# A nanobody against a DUF1834 family protein

An arginine on a loop is the landmark of this site, offering hydrogen bonds through both its backbone and its side chain. Beside it runs a helix bearing hydrophobic residues and an aspartate. The target is a DUF1834 family protein from Pseudomonadota, possibly a single domain of it.

Target sequence: MLAETIARLVDQLGELRGVQGAADLAAVQKTPPAQVPWVFVVPLEDAAEGDGRMRGSTQTLRERVGIVLVQRSAKGDRGEGLASDGRTLRDAVRGALLGWSPDTGCDAYRYIGGRTLSFAGTAWWYLLTFETARRLDKAAVN

Starting nanobody: DVQLVESGGGLVQPGGSLRLSCAASESIAGINSLAWYRQGPGEQRELVAVIWAGGNTYYADSVKGRFTISRDNAKNMVYLLMSNLRPEDTAVYYCNRGRRGPWGQGTQVTVSS

A model of the two together, with the target as the first chain:
């Protein structure tokens, strides 16, 4: 899931100066990237559903993945960097992942939302959250 | 478009090593990212390793610690040094600039006793 998402972003966004995984959001900000634009791929929360109603044999696991996009804060209105095709980098990330499945056993990503994490100095840190789902059962957990 | 030609594949026993080469038809100094991909039998092409112009790298978890990507801008070459090879590393290996250029023919790596 995370490795496939990293590969997708490398393939789809040639403007990025790096893409890497991180353990969580706290780890992301400990080592600022050497160059921008940069993306971190982080696992966020997961949640099971249907466990009480399903009588215990199969659950749906919802998994959230954070895409932390770091780019130079531009001066003035609409200061976001652009992809080579003219989209904003945030829209390029959404276009790469929305409706794309990170694994054959997973639903296609849906976009949950985004928020600014920080405007530290000249860098803008933005979190985009995506969600996929898969089936869990006792024999197939892996 | 920059043409990329893979070489250095072959048959190797488990635990062996190979170095793959990717020769570019033009200067790669201005290319931001260069990558190795592989496609196993009946599988989709997957990313193996990336090297960016700034020198940072990424490796798929399945090869981290065993494979090393490098680039030589002066020679217009990208390399993949593969160590401690396993049967699951068997694939056709390709280099590309993040799927933005044409694919070459690839080079076959077969890990088998």
């Amino acid at each position: 899931m995370l490795a496939e998402t990293i590969a997708r972003l490398v393939d789809q966004l040639g403007e990025l100066r790096g893409v890497q995984g991180a353990a969580d959001l706290a780890a992301v900000q400990k080592t600022p990237p050497a160059q921008v634009p940069w993306v971190f791929v982080v696992p966020l929360e997961d949640a099971a559903e249907g466990d009480g109603r399903m009588r215990g044999s199969t659950q749906t696991l919802r998994e959230r993945v954070g895409i932390v996009l770091v780019q130079r804060s531009a001066k003035g209105d609409r200061g976001e960097g652009l992809a080579s095709d003219g989209r904003t980098l945030r829209d390029a990330v959404r276009g790469a992942l929305l409706g794309w499945s990170p694994d054959t056993g997973c639903d296609a990503y849906r976009y949950i939302g985004g928020r600014t994490l920080s405007f530290a100095g000249t860098a803008w840190w933005y979190l985009l959250t995506f969600e996929t789902a898969r089936r869990l059962d006792k024999a197939a957990v892996n | 478009d920059v043409q990329l030609v893979e070489s250095g594949g072959g048959l190797v026993q488990p635990g062996g090593s190979l170095r793959l080469s990717c020769a570019a038809s033009e200067s790669i100094a201005g290319i931001n990212s260069l990558a190795w991909y592989r496609q196993g039998p009946g599988e989709q092409r997957e990313l193996v390793a990336v090297i960016w112009a700034g020198g940072n790298t990424y490796y798929a978890d399945s090869v981290k610690g065993r494979f090393t990507i490098s680039r030589d801008n002066a020679k217009n070459m990208v390399y993949l040094l593969m160590s401690n090879l396993r049967p699951e590393d068997t694939a056709v290996y390709y280099c590309n600039r993040g799927r933005r250029g044409p694919w070459g023919q690839g080079t076959q790596v077969t890990v088998s006793s």

All structures and changes in binding here come from computation, not experiment. Residues are numbered sequentially along each chain, not by an antibody scheme. Each variant is built on, and compared with, the best design so far: the incumbent.

## CDR2 and the helix

What happens when the nanobody's Tyr58, which rests against the target's Ile6, goes to Ala? The swap is predicted to be strongly deleterious. No reliable binding pose emerges, perhaps because a methyl group cannot reach the surface the ring covers.

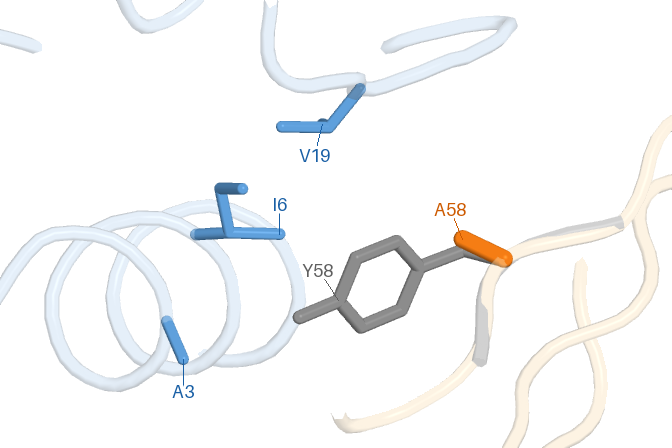
Tyr58 to Ala on the earlier pose near Ala3, Ile6 and Val19, with the old side chain gray, the new one orange and target residues blue. Dashes in these pictures mark polar contacts in a single prediction; only those that persist from model to model count as bonds in the text.

The nanobody's Val50 touches the target's Val10; how does Val50 to Ser fare? It ranks far lower, and its placement is uncertain. A small hydroxyl side chain is probably a poor partner for this hydrophobic spot.

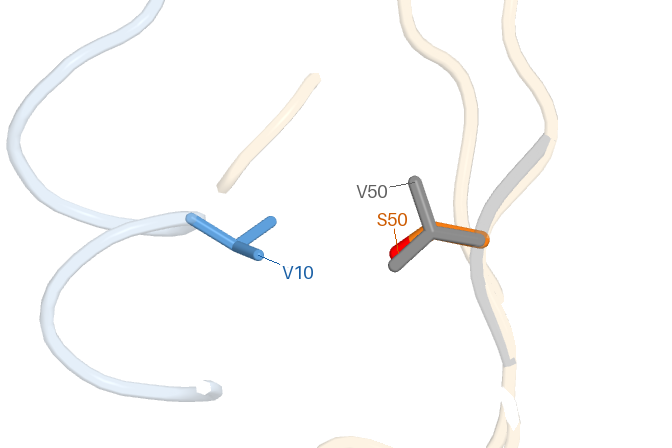
Val50 to Ser on the earlier pose, beside the target's Val10.

## CDR3 and the helix

Gly98 in CDR3 only grazes the target's Val10 and Asp11, so what does Gly98 to Val do? It is predicted to improve binding and becomes the incumbent. Val98 meets Asp11 and Gly14, plausibly filling vacant space. Elsewhere, the nanobody's Tyr58 gains contact with Val10, while its Leu47 leaves Ala7 and its Arg99 leaves Asp11.

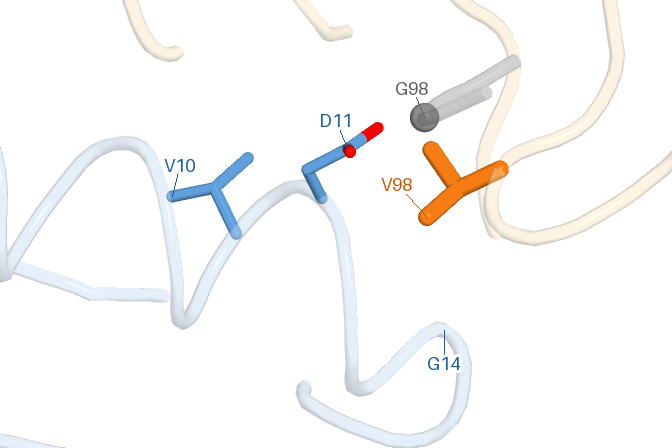
Gly98 to Val, with the target's Val10, Asp11 and Gly14.

## The aromatic ring on the helix

Tyr58 now spans the target's Ile6, Ala7 and Val10. What of Tyr58 to Gly? This variant scores far below the incumbent and has no dependable pose. Glycine presumably leaves the patch uncovered and may loosen the nanobody's strand.

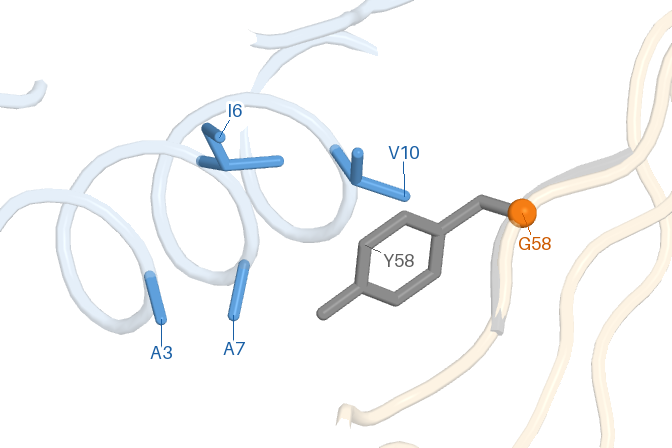
Tyr58 to Gly on the earlier pose, facing Ala3, Ile6, Ala7 and Val10.

With the ring on those same residues, how does Tyr58 to Ala compare in the Val98 background? It is expected to hurt badly. The docking is again unresolved, suggesting that lost side-chain surface matters more than glycine's flexibility.

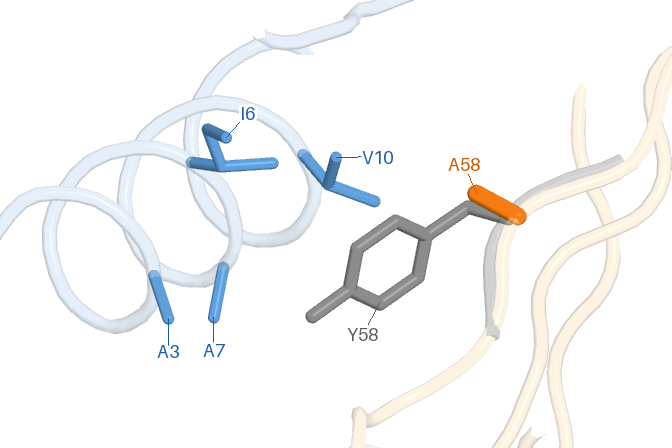
Tyr58 to Ala on the earlier pose, facing Ala3, Ile6, Ala7 and Val10.

## The loop and the end of the helix

Asn32 in CDR1 hydrogen-bonds to the target's Arg17 and to the backbone of Gly14 and Leu16. What follows from Asn32 to Lys? The swap is predicted to impair binding severely, leaving no trustworthy pose. Lysine probably cannot copy the short amide's geometry, and it brings positive charge toward Arg17.

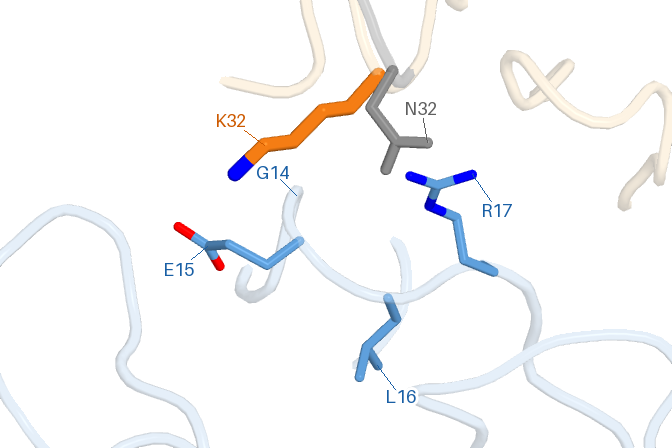
Asn32 to Lys on the earlier pose, along the target's loop from Gly14 to Arg17.

The nanobody's Arg99 touches the target's Gln12, bonds to its backbone and lies near the target's Arg87. Where does Arg99 to Asn rank? It ranks higher and takes over as incumbent. Asn99 keeps the same interactions with Gln12, so relief of repulsion between the arginines is the likely gain.

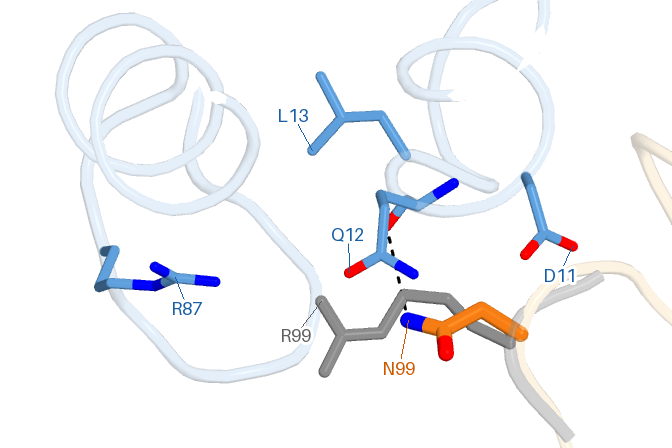
Arg99 to Asn, with the target's Asp11, Gln12, Leu13 and Arg87.

## Where CDR2 and CDR3 meet the target

Trp52 lies against the target's Val10, Arg17 and Gly18 and bonds to the Leu16 backbone, while Val98 contacts Asp11 and Gly14. How do Trp52 to Phe and Val98 to Arg fare together? The pair is predicted to be highly deleterious, with no settled pose. Phenylalanine lacks the indole's hydrogen-bond donor and arginine may be too bulky, but their effects cannot be separated.

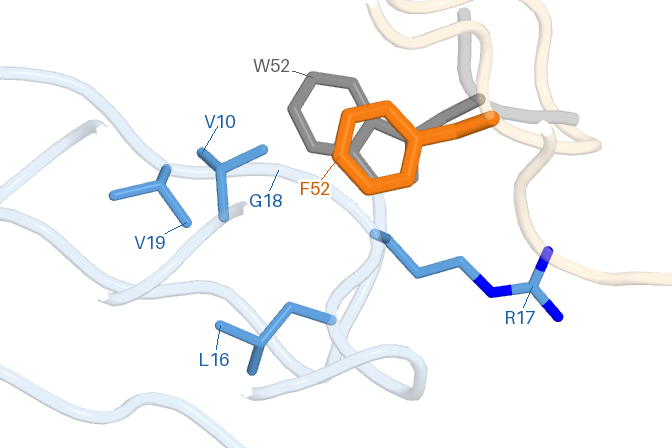
Trp52 to Phe, with the target's Val10, Leu16, Arg17, Gly18 and Val19.

Tyr58 still covers the target's Ile6, Ala7 and Val10; what does Tyr58 to Gly do with Asn99 present? It again ranks far lower, and the nanobody cannot be placed reliably. The change in CDR3 apparently does not compensate for the missing ring.

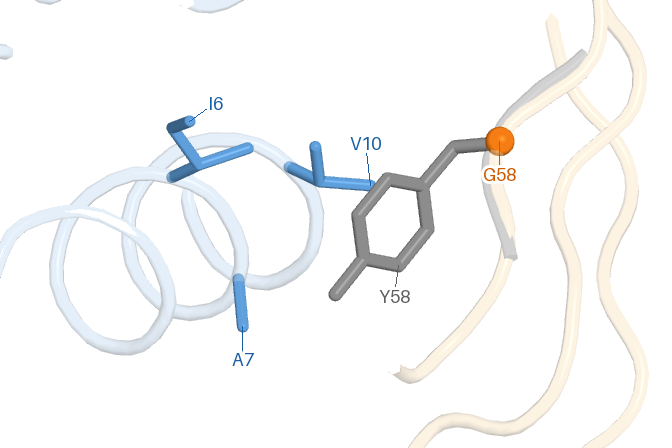
Tyr58 to Gly on the earlier pose, opposite Ile6, Ala7 and Val10.

## Around the target's Gly14

The nanobody's Ser33 bonds to the backbone of Gly14, and its Val98 touches Asp11 and Gly14. What comes of combining Ser33 to Ile with Val98 to Ser? The combination is predicted to be beneficial and is carried forward. Ile33 settles against Gly14, while Ser98 only brushes Asp11. The nanobody's Leu47 trades Val10 and Asp11 for Ala7, which Tyr58 releases; Trp52 reaches Val19, and Asn56 bonds to Gln35. A slight reseating may explain the gain, though neither swap can be credited alone.

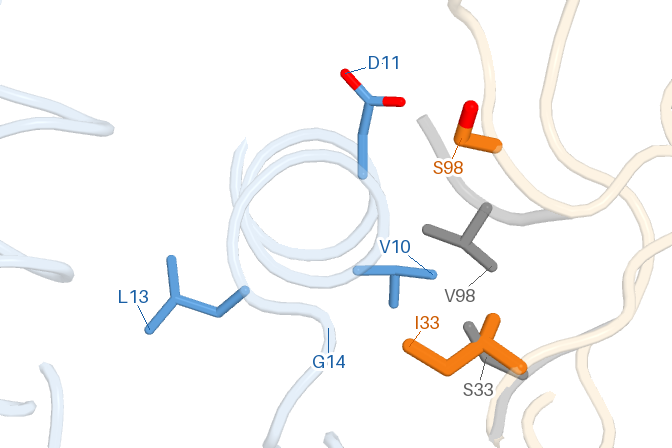
Val98 to Ser and Ser33 to Ile on the new pose, near Val10, Asp11, Leu13 and Gly14.

## Around the target's Arg17 and Gln35

Asn56 in CDR2 bonds to Gln35 and the Arg17 backbone and leans on the target's Trp38. How does Asn56 to Ile compare? It is expected to hurt greatly, and the modelled pose is doubtful. Isoleucine might suit Trp38, but its side chain cannot form hydrogen bonds.

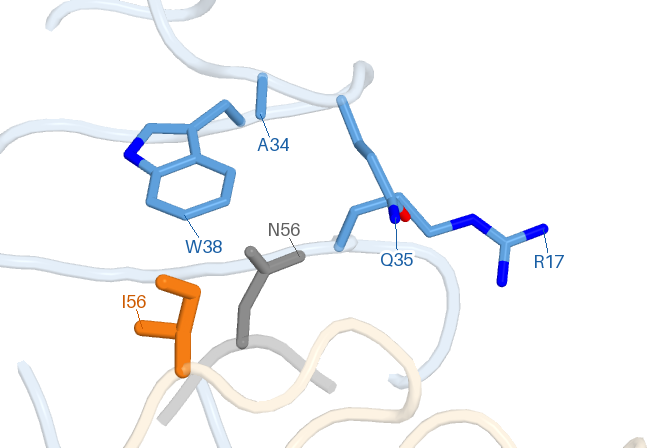
Asn56 to Ile, with the target's Arg17, Ala34, Gln35 and Trp38.

Asn32 remains bonded to the target's Gly14, Leu16 and Arg17, so what about Asn32 to Pro? This variant scores far below the incumbent, without a credible pose. Proline removes the amide and may also distort CDR1.

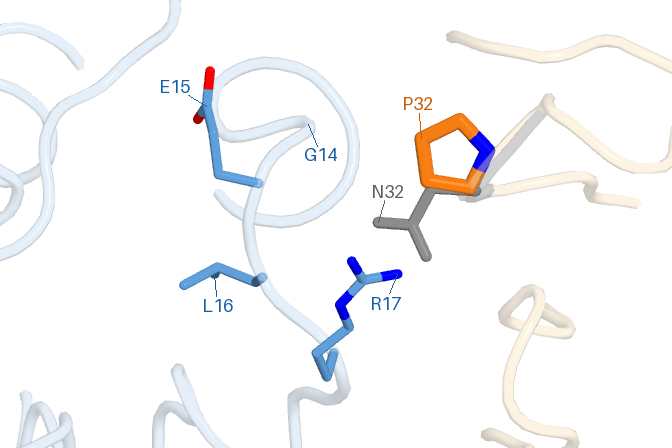
Asn32 to Pro on the earlier pose, beside Gly14, Glu15, Leu16 and Arg17.

The nanobody's Gly54 lies just within reach of Gln35. What does Gly54 to Phe bring? It is predicted to impair binding markedly. Phe54 does contact Gln35, but Asn56 loses its bond to that residue and Asn99 loses touch with Asp11. The ring may crowd its neighbors, or the turn may need glycine's flexibility.

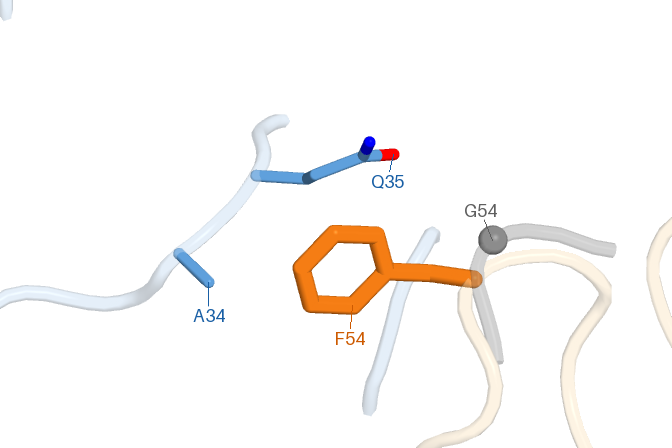
Gly54 to Phe, next to the target's Ala34 and Gln35.

## The rim of the interface

In the incumbent, Asn99 rests against the target's Asp11; what is the effect of Asn99 to Leu? It is predicted to be neutral, so Asn99 stays. Leu99 touches Gln12 and forms a main-chain hydrogen bond with Asp11. The nanobody's Ser98 also bonds to the Val10 and Asp11 backbone, and its Arg100 meets Asp11. These additions bring no clear gain, but the tie fits the idea that shedding positive charge is what counts at position 99.

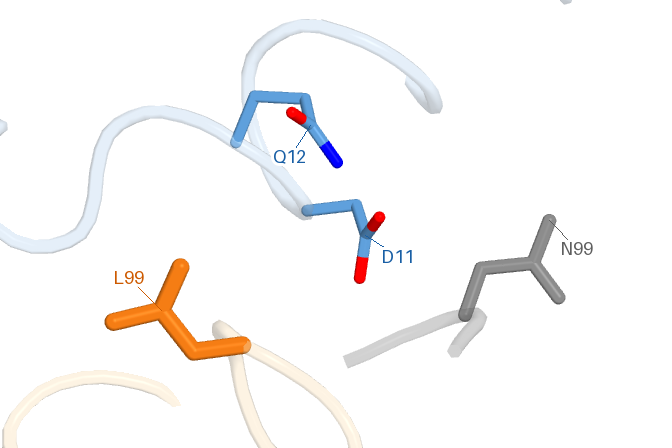
Asn99 to Leu on the new pose, with the target's Asp11 and Gln12.

What about Asn56 to Leu, at the residue that bonds to the target's Gln35 and Arg17 backbone and touches Trp38? It ranks far lower, with no well-defined pose. Leucine is close to asparagine in shape, which points to the missing polar group as the cause.

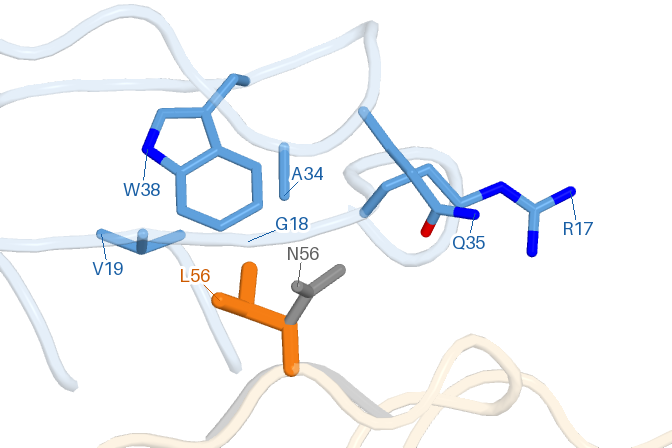
Asn56 to Leu on the earlier pose, among Arg17, Gly18, Val19, Ala34, Gln35 and Trp38.

Ser98 has only glancing contact with the target's Asp11. Does Ser98 to Asn change anything? The variant ranks about level with the incumbent, which is retained. Asn98 touches Val10 and bonds to the Asp11 backbone, perhaps gaining no more than it costs to strip water from the amide.

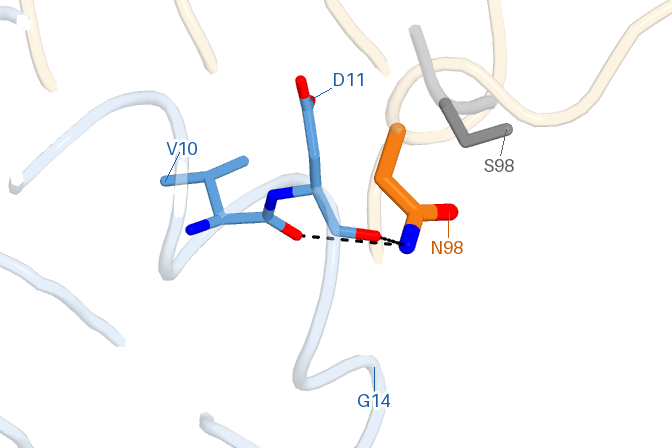
Ser98 to Asn, with the target's Val10, Asp11 and Gly14.

## CDR1 and CDR2 at the loop

Asn32 bonds to the target's Gly14, Leu16 and Arg17, and the nanobody's Ala53 skims Arg17. How do Asn32 to Asp and Ala53 to Leu fare together? They are expected to hurt severely, and no convincing pose is found. Aspartate could attract Arg17, but its side chain cannot donate hydrogen bonds to backbone carbonyls; leucine may crowd the loop. Either swap could be responsible.

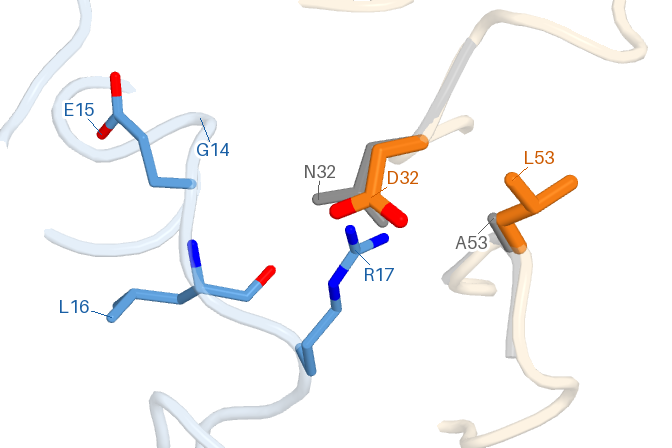
Asn32 to Asp and Ala53 to Leu on the earlier pose, along Gly14 to Arg17.

## The whole interface

The best design carries Ser33 to Ile, Gly98 to Ser (by way of Val) and Arg99 to Asn. It ranks far higher than the start, and its interface is predicted with confidence.

Final nanobody: DVQLVESGGGLVQPGGSLRLSCAASESIAGINILAWYRQGPGEQRELVAVIWAGGNTYYADSVKGRFTISRDNAKNMVYLLMSNLRPEDTAVYYCNRSNRGPWGQGTQVTVSS

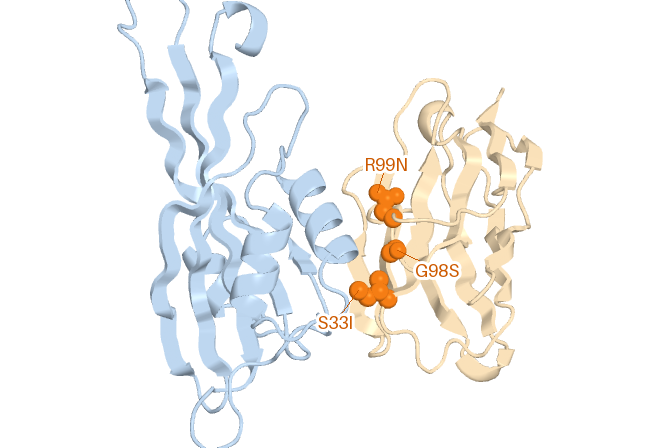
The final complex, with the target pale blue, the nanobody pale orange and side chains that differ from the start as orange spheres.

The predictions favor hydrophobic cover for the target's helix, with the nanobody's Tyr58 on Ile6 and Val50 on Val10. Trp52 links that patch to the loop in the models, although it is never swapped alone. Around the target's Arg17 and Gln35, they favor the short amides of Asn32 and Asn56, able to donate and accept hydrogen bonds.

The edge by Asp11 and Gly14 looks more forgiving. The predictions favor Ile33 paired with Ser or Asn at position 98, and an uncharged residue at 99, near the target's Arg87. They argue against stripping the ring from 58, putting a small polar residue at 50, replacing the amide at 32 or 56, or adding a bulky ring at 54.